Biochemist: The target is a bacterial hemerythrin-like domain-containing protein: MSIKEYLTDEHRECDKLYAKVESLVQEGNWGQAEEAFRAFKDANLLHFKREEDVLFPAFEETTGVVMGPTQVMRMEHAQARDLMDRMEKAIKEKDKKSFLSLGDTFVVLLQQHNMKEEQILYPMCDQHLVADEVIEKMKQL

The starting minibinder is: DPPMSAEEAWEEFWDQLDDVLDILSPESRERLFDALAEVSKDFPPKSAKSFAEALIEVIEEARA

The two are predicted to dock like this:
Amino acid sequence: MSIKEYLTDEHRECDKLYAKVESLVQEGNWGQAEEAFRAFKDANLLHFKREEDVLFPAFEETTGVVMGPTQVMRMEHAQARDLMDRMEKAIKEKDKKSFLSLGDTFVVLLQQHNMKEEQILYPMCDQHLVADEVIEKMKQL
Amino acid sequence: DPPMSAEEAWEEFWDQLDDVLDILSPESRERLFDALAEVSKDFPPKSAKSFAEALIEVIEEARA
């Protein structure tokens, strides 16, 4: 299994979790929406942690490129975290309009972020790193 | 014109990629990523700067 395949699968699982949250918010099912959002947020934060604590440092150490592609990805993770915190607050306040507005911003950010990782960064990681070793370390988080 | 640093070249590449991803059809995106994969066959390059510049040229050709 490649790094690209492993992490792209996580992106798709997060996409599925988000779709469930959005559906529940649209229905006004706030109790289930809050629970679903927590699952979505936890999955995304674990995915970000795997990249920030394992993948990005390994790539930077091996290639010597630290102020390049991985730094931009970390900045976009920070933006995504802020949006998820604000979306969670909107659910707790039962504020559908704010949630959907923040969600539109989040989806655009994450779709572009994920495409850059899947199509450029992850292939570069597979070319420079030993995929099995990196994946095993990421799974231990 | 002074040459870009490696960091500036990567920032420029990411910025240009973001711009075209917003406007390209799915077919054009596929062609773009196929072209980027072809450039990436020579990875690892001798410098991160020259690699980022090559990727920028692929994006510029896709805009044309």

Structural biologist: Every structure and outcome here is a prediction, not an experimental result.

Biochemist: Say we engineer F33N into the binder's second helix. Gain, loss, or no real change in predicted binding?

Structural biologist: Loss. Neither version docks convincingly, so contacts cannot explain it. The starting design remains our baseline.

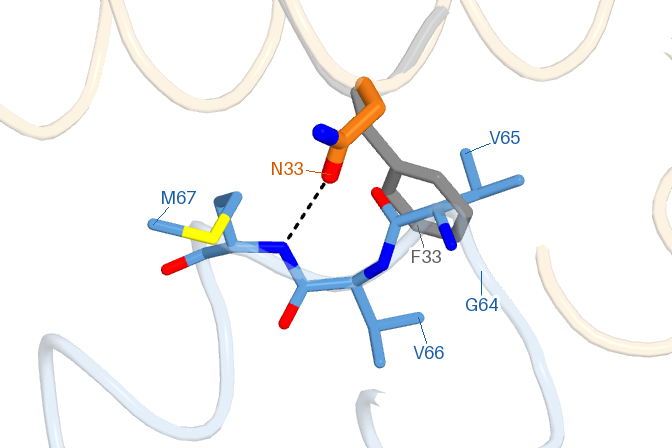
F33N near target V65, V66 and M67, with the old binder overlaid on the new pose (old side chain gray, new orange, target residues blue). These views use one predicted model apiece and draw its polar contacts as dashes; the description keeps to bonds found in a majority of the models.

Biochemist: D22, in the binder's first helix, has no reliable contacts. Where does D22L land relative to the baseline?

Structural biologist: Above it in the predictions, so it is kept. The binder now adopts a defined pose, with L22 just brushing target Q112. With so little contact, removing the charge or favoring the helix may be what helps.

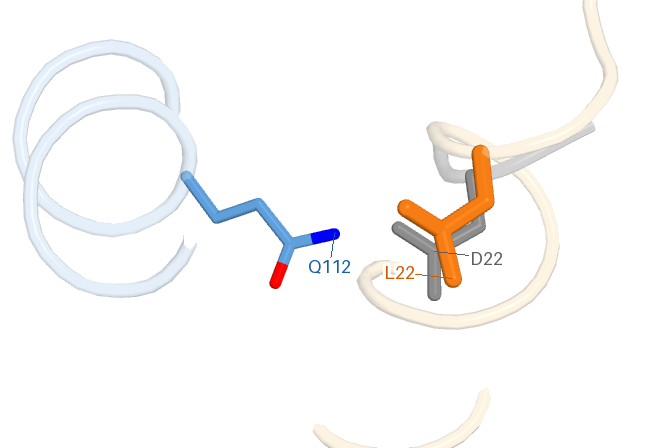
D22L beside target Q112.

Biochemist: Next come W10I, L22T and F33W together. W10 rests on target G68 and P69, L22 grazes Q112, and F33 lies against M115, Q119 and I120. Is the variant predicted to be affinity-enhancing, affinity-reducing or neutral?

Structural biologist: Affinity-reducing, with no dependable pose. Beta-branched residues may weaken the first helix, or tryptophan may crowd position 33, but no single change can be blamed.

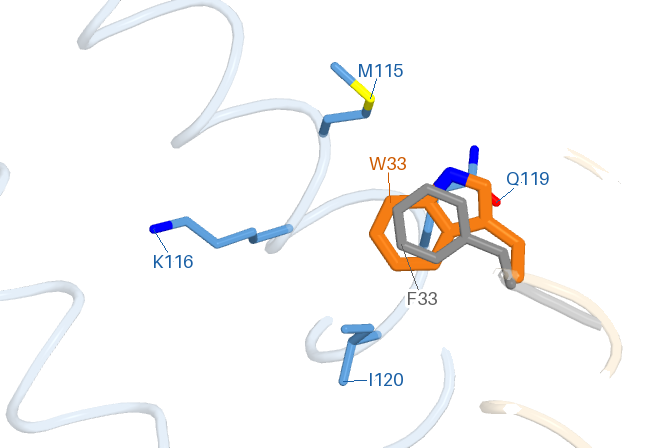
F33W overlaid on the earlier pose, with target M115, K116, Q119 and I120.

Biochemist: The binder's D18, in helix one, forms a salt bridge with target K116 and a backbone hydrogen bond to Q112, but sits near the negative E76. Does D18Q bring a predicted gain or loss?

Structural biologist: A loss, and the docking becomes uncertain. The salt bridge is probably worth more than relief from E76's repulsion.

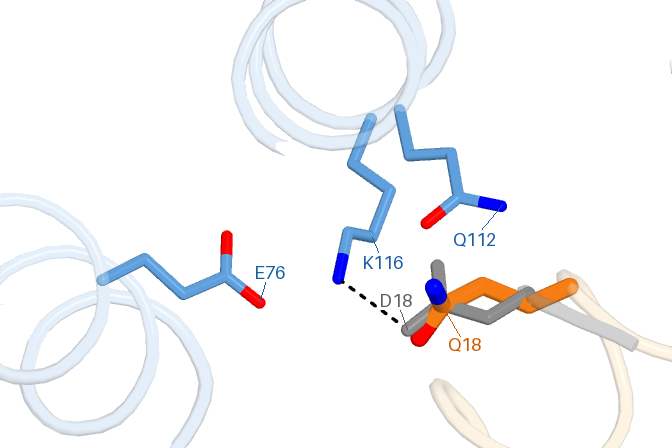
D18Q with target E76, Q112 and K116.

Biochemist: Now W14D, L17F and F43W. In helix one, W14 covers target P69, V72, M73, K116 and I120, and L17 meets K116. The loop residue F43 nestles against target F59, T63, V65 and M124, its backbone bonding to H128. Where does this variant land?

Structural biologist: Below the baseline, with no settled pose predicted. Aspartate in a largely nonpolar patch looks costly, though either enlarged side chain could also contribute.

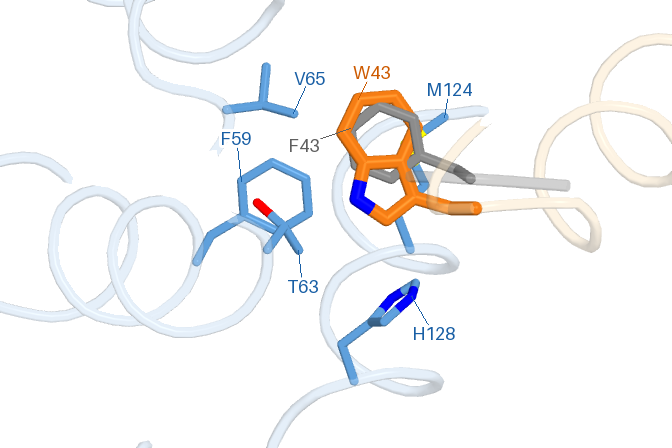
F43W among target F59, T63, V65, M124 and H128.

Biochemist: L21, in the binder's first helix, leans on target M115. How would you classify L21R?

Structural biologist: As reducing predicted affinity. The binder loses its clear placement, perhaps because charged arginine is a poor partner for methionine's nonpolar side chain.

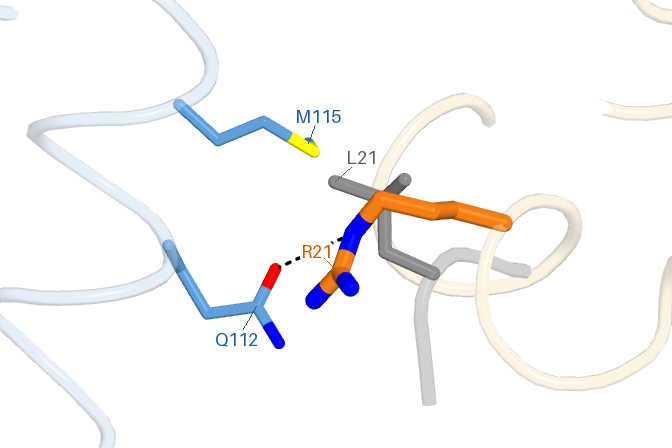
L21R near target Q112 and M115.

Biochemist: Say we make D18N, again replacing the salt-bridge partner of target K116. Gain or loss?

Structural biologist: A predicted loss, without a reliable pose. Asparagine keeps roughly aspartate's size, so the two amide trials together suggest that the charge matters.

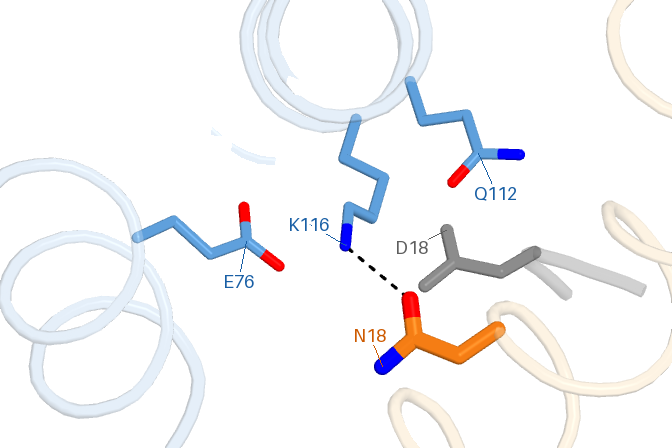
D18N with target E76, Q112 and K116.

Biochemist: Where do E7L, L22S and F33T together land? E7, in helix one, contacts target M67, L22 skims Q112, and F33 meets M115, Q119 and I120.

Structural biologist: Below the baseline, and the computed docking is doubtful. Lost packing at 33 or less stable helices could be responsible, but the effects cannot be separated.

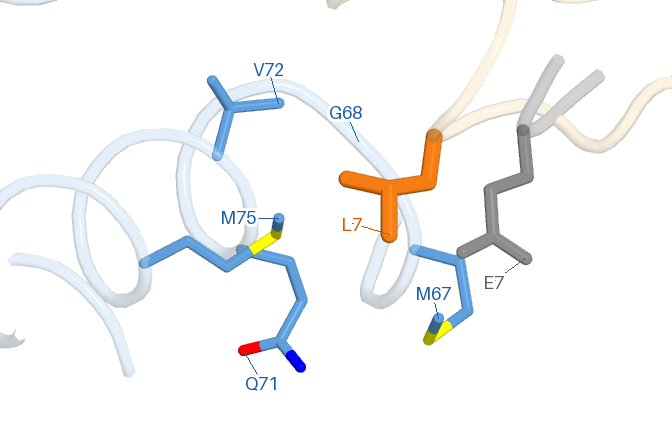
E7L near target M67, G68, Q71, V72 and M75.

Biochemist: Classify W14Q, which replaces the ring lying across target P69, V72, M73, K116 and I120.

Structural biologist: Affinity-reducing in the prediction, with no trustworthy pose. Glutamine presumably cannot replace that broad nonpolar face. The baseline still carries only D22L.

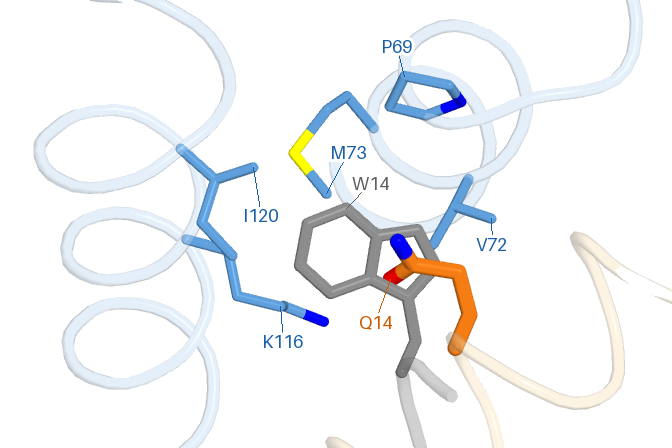
W14Q with target P69, V72, M73, K116 and I120.

Biochemist: A48, in a binder loop, makes no consistent target contact. Gain, loss or no real change for A48N?

Structural biologist: A predicted gain, and it joins the baseline. N48 hydrogen-bonds to the backbone of target M67. Binder W14 also gains a hydrogen bond to P69's backbone, and F43 packs against H128. The added polar contact may help seat the binder.

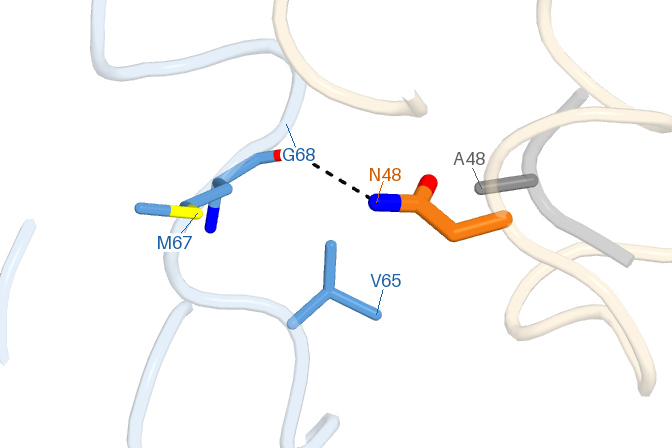
A48N near target V65, M67 and G68.

Biochemist: The binder's F43 now touches target F59, T63, V65, M124 and H128. Where does F43H land?

Structural biologist: Far below the baseline, with no convincing pose predicted. Histidine keeps a ring, but is probably too polar for this mostly hydrophobic pocket.

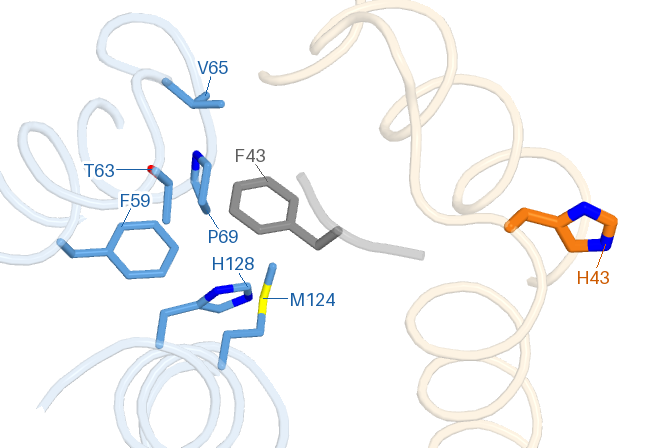
F43H overlaid on the earlier pose, with target F59, T63, V65, M124 and H128.

Biochemist: How does W14F classify? The tryptophan has its hydrogen bond to target P69, plus packing there and on V72, M73, K116 and I120.

Structural biologist: It enhances predicted affinity and is carried forward. Phenylalanine gives up the hydrogen bond but keeps the same packing partners. Given the glutamine result, this patch seems to want a nonpolar ring, and the smaller one may fit better.

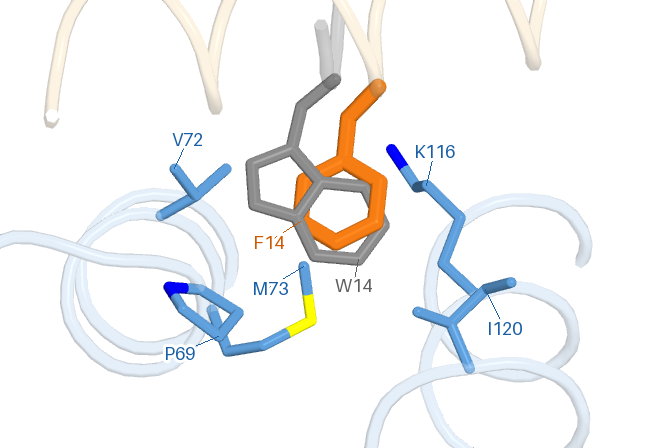
W14F against target P69, V72, M73, K116 and I120.

Biochemist: In that baseline, binder F33 has lost target I120 but still meets M115 and Q119. Say we introduce F33L. Gain or loss?

Structural biologist: A predicted gain, so it stays. L33 touches only Q119, while binder L17 picks up target I120. A compact, helix-friendly hydrophobic residue may let the neighboring helix settle closer.

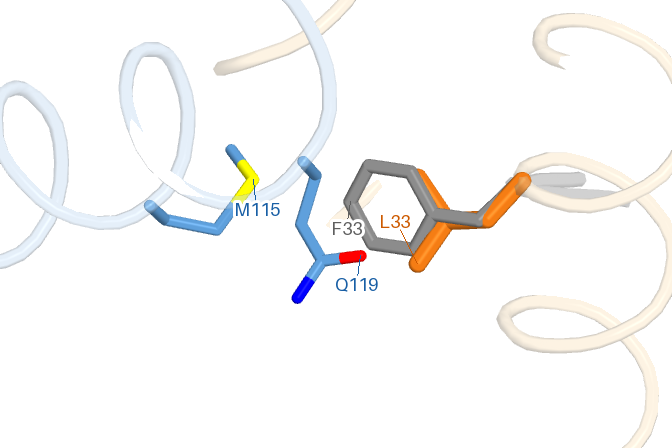
F33L beside target M115 and Q119.

Biochemist: The binder's loop residue P45 has no lasting target contact. Where does P45V land?

Structural biologist: Below the baseline in predicted binding. Valine makes no steady contact either, but binder F43 trades its backbone hydrogen bond to target H128 for packing. Proline may help shape this loop.

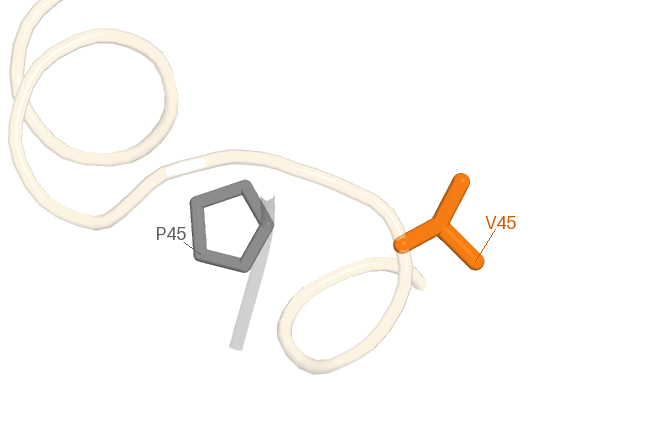
P45V, with no target residue close enough to draw.

Biochemist: K49 is another binder loop residue without a regular target partner. Is K49R enhancing, reducing or neutral?

Structural biologist: It reduces predicted affinity. Arginine finds no partner either, and binder L17 loses target I120. The local contacts do not explain why.

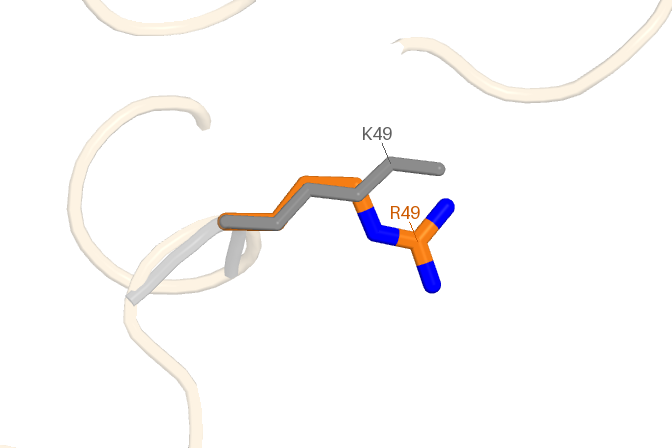
K49R, with no target residue within drawing range.

Biochemist: Say we combine A6E, E11P and P45V. In helix one, A6 grazes target M67 and E11 rests on M75, while P45 has no firm contact. Gain or loss?

Structural biologist: A predicted gain, and all three are kept. E6 still only grazes M67, P11 packs against target V72, and V45 remains without a partner. Binder N48 loses its hydrogen bond to M67. Since P45V alone was unfavorable, the benefit probably involves A6E or E11P, but neither is isolated.

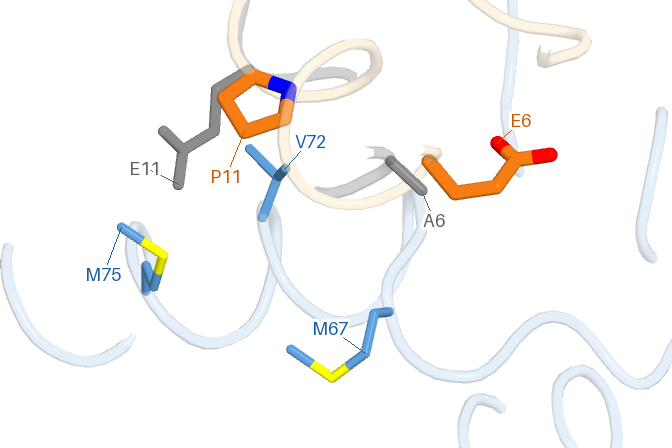
E11P and A6E with target M67, V72 and M75.

Biochemist: A37, in the binder's second helix, has no stable target contact. Where does A37H land?

Structural biologist: Far below the baseline, and the predicted docking becomes unreliable. No lost contact of alanine accounts for that; histidine may simply be too bulky here.

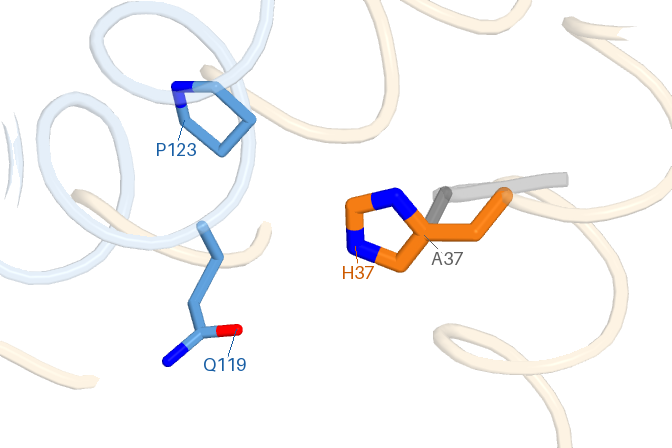
A37H overlaid on the earlier pose, near target Q119 and P123.

Biochemist: Which design comes out best overall?

Structural biologist: The one carrying A6E, E11P, W14F, D22L, F33L, P45V and A48N. It is predicted to bind far better than the start, with a confidently modelled interface: DPPMSEEEAWPEFFDQLDDVLLILSPESRERLLDALAEVSKDFPVKSNKSFAEALIEVIEEARA

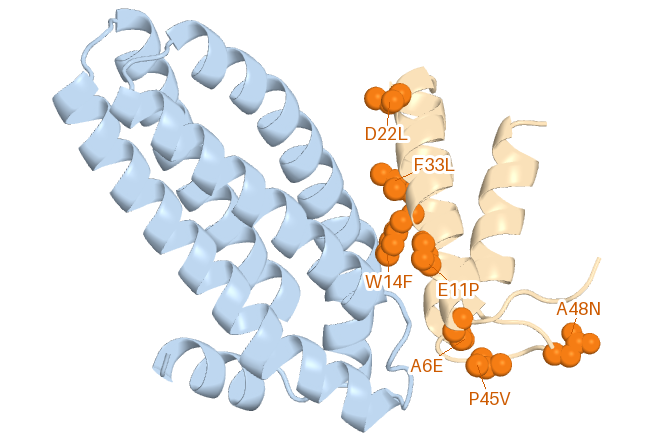
The final complex, with the target pale blue, the binder pale orange and side chains that differ from the start as orange spheres.

Biochemist: So what does this target want from a binder?

Structural biologist: The predictions favor two phenylalanine anchors: binder F14 on target P69, V72, M73, K116 and I120, and binder F43 among F59, T63, V65, M124 and H128. They also favor aspartate at 18 to pair with target K116, and leucines at 21, 22 and 33.

Around these, binder E7 meets target M67, W10 covers G68, P69 and M124, P11 touches V72, and F13 and L36 both pack against I120, though no trial isolates their contributions. Asparagine is preferred to alanine at 48, although its hydrogen bond does not persist.

The predictions argue against polar replacements for either anchor, neutralizing D18, arginine at 21 or 49, and histidine in place of the small alanine at 37.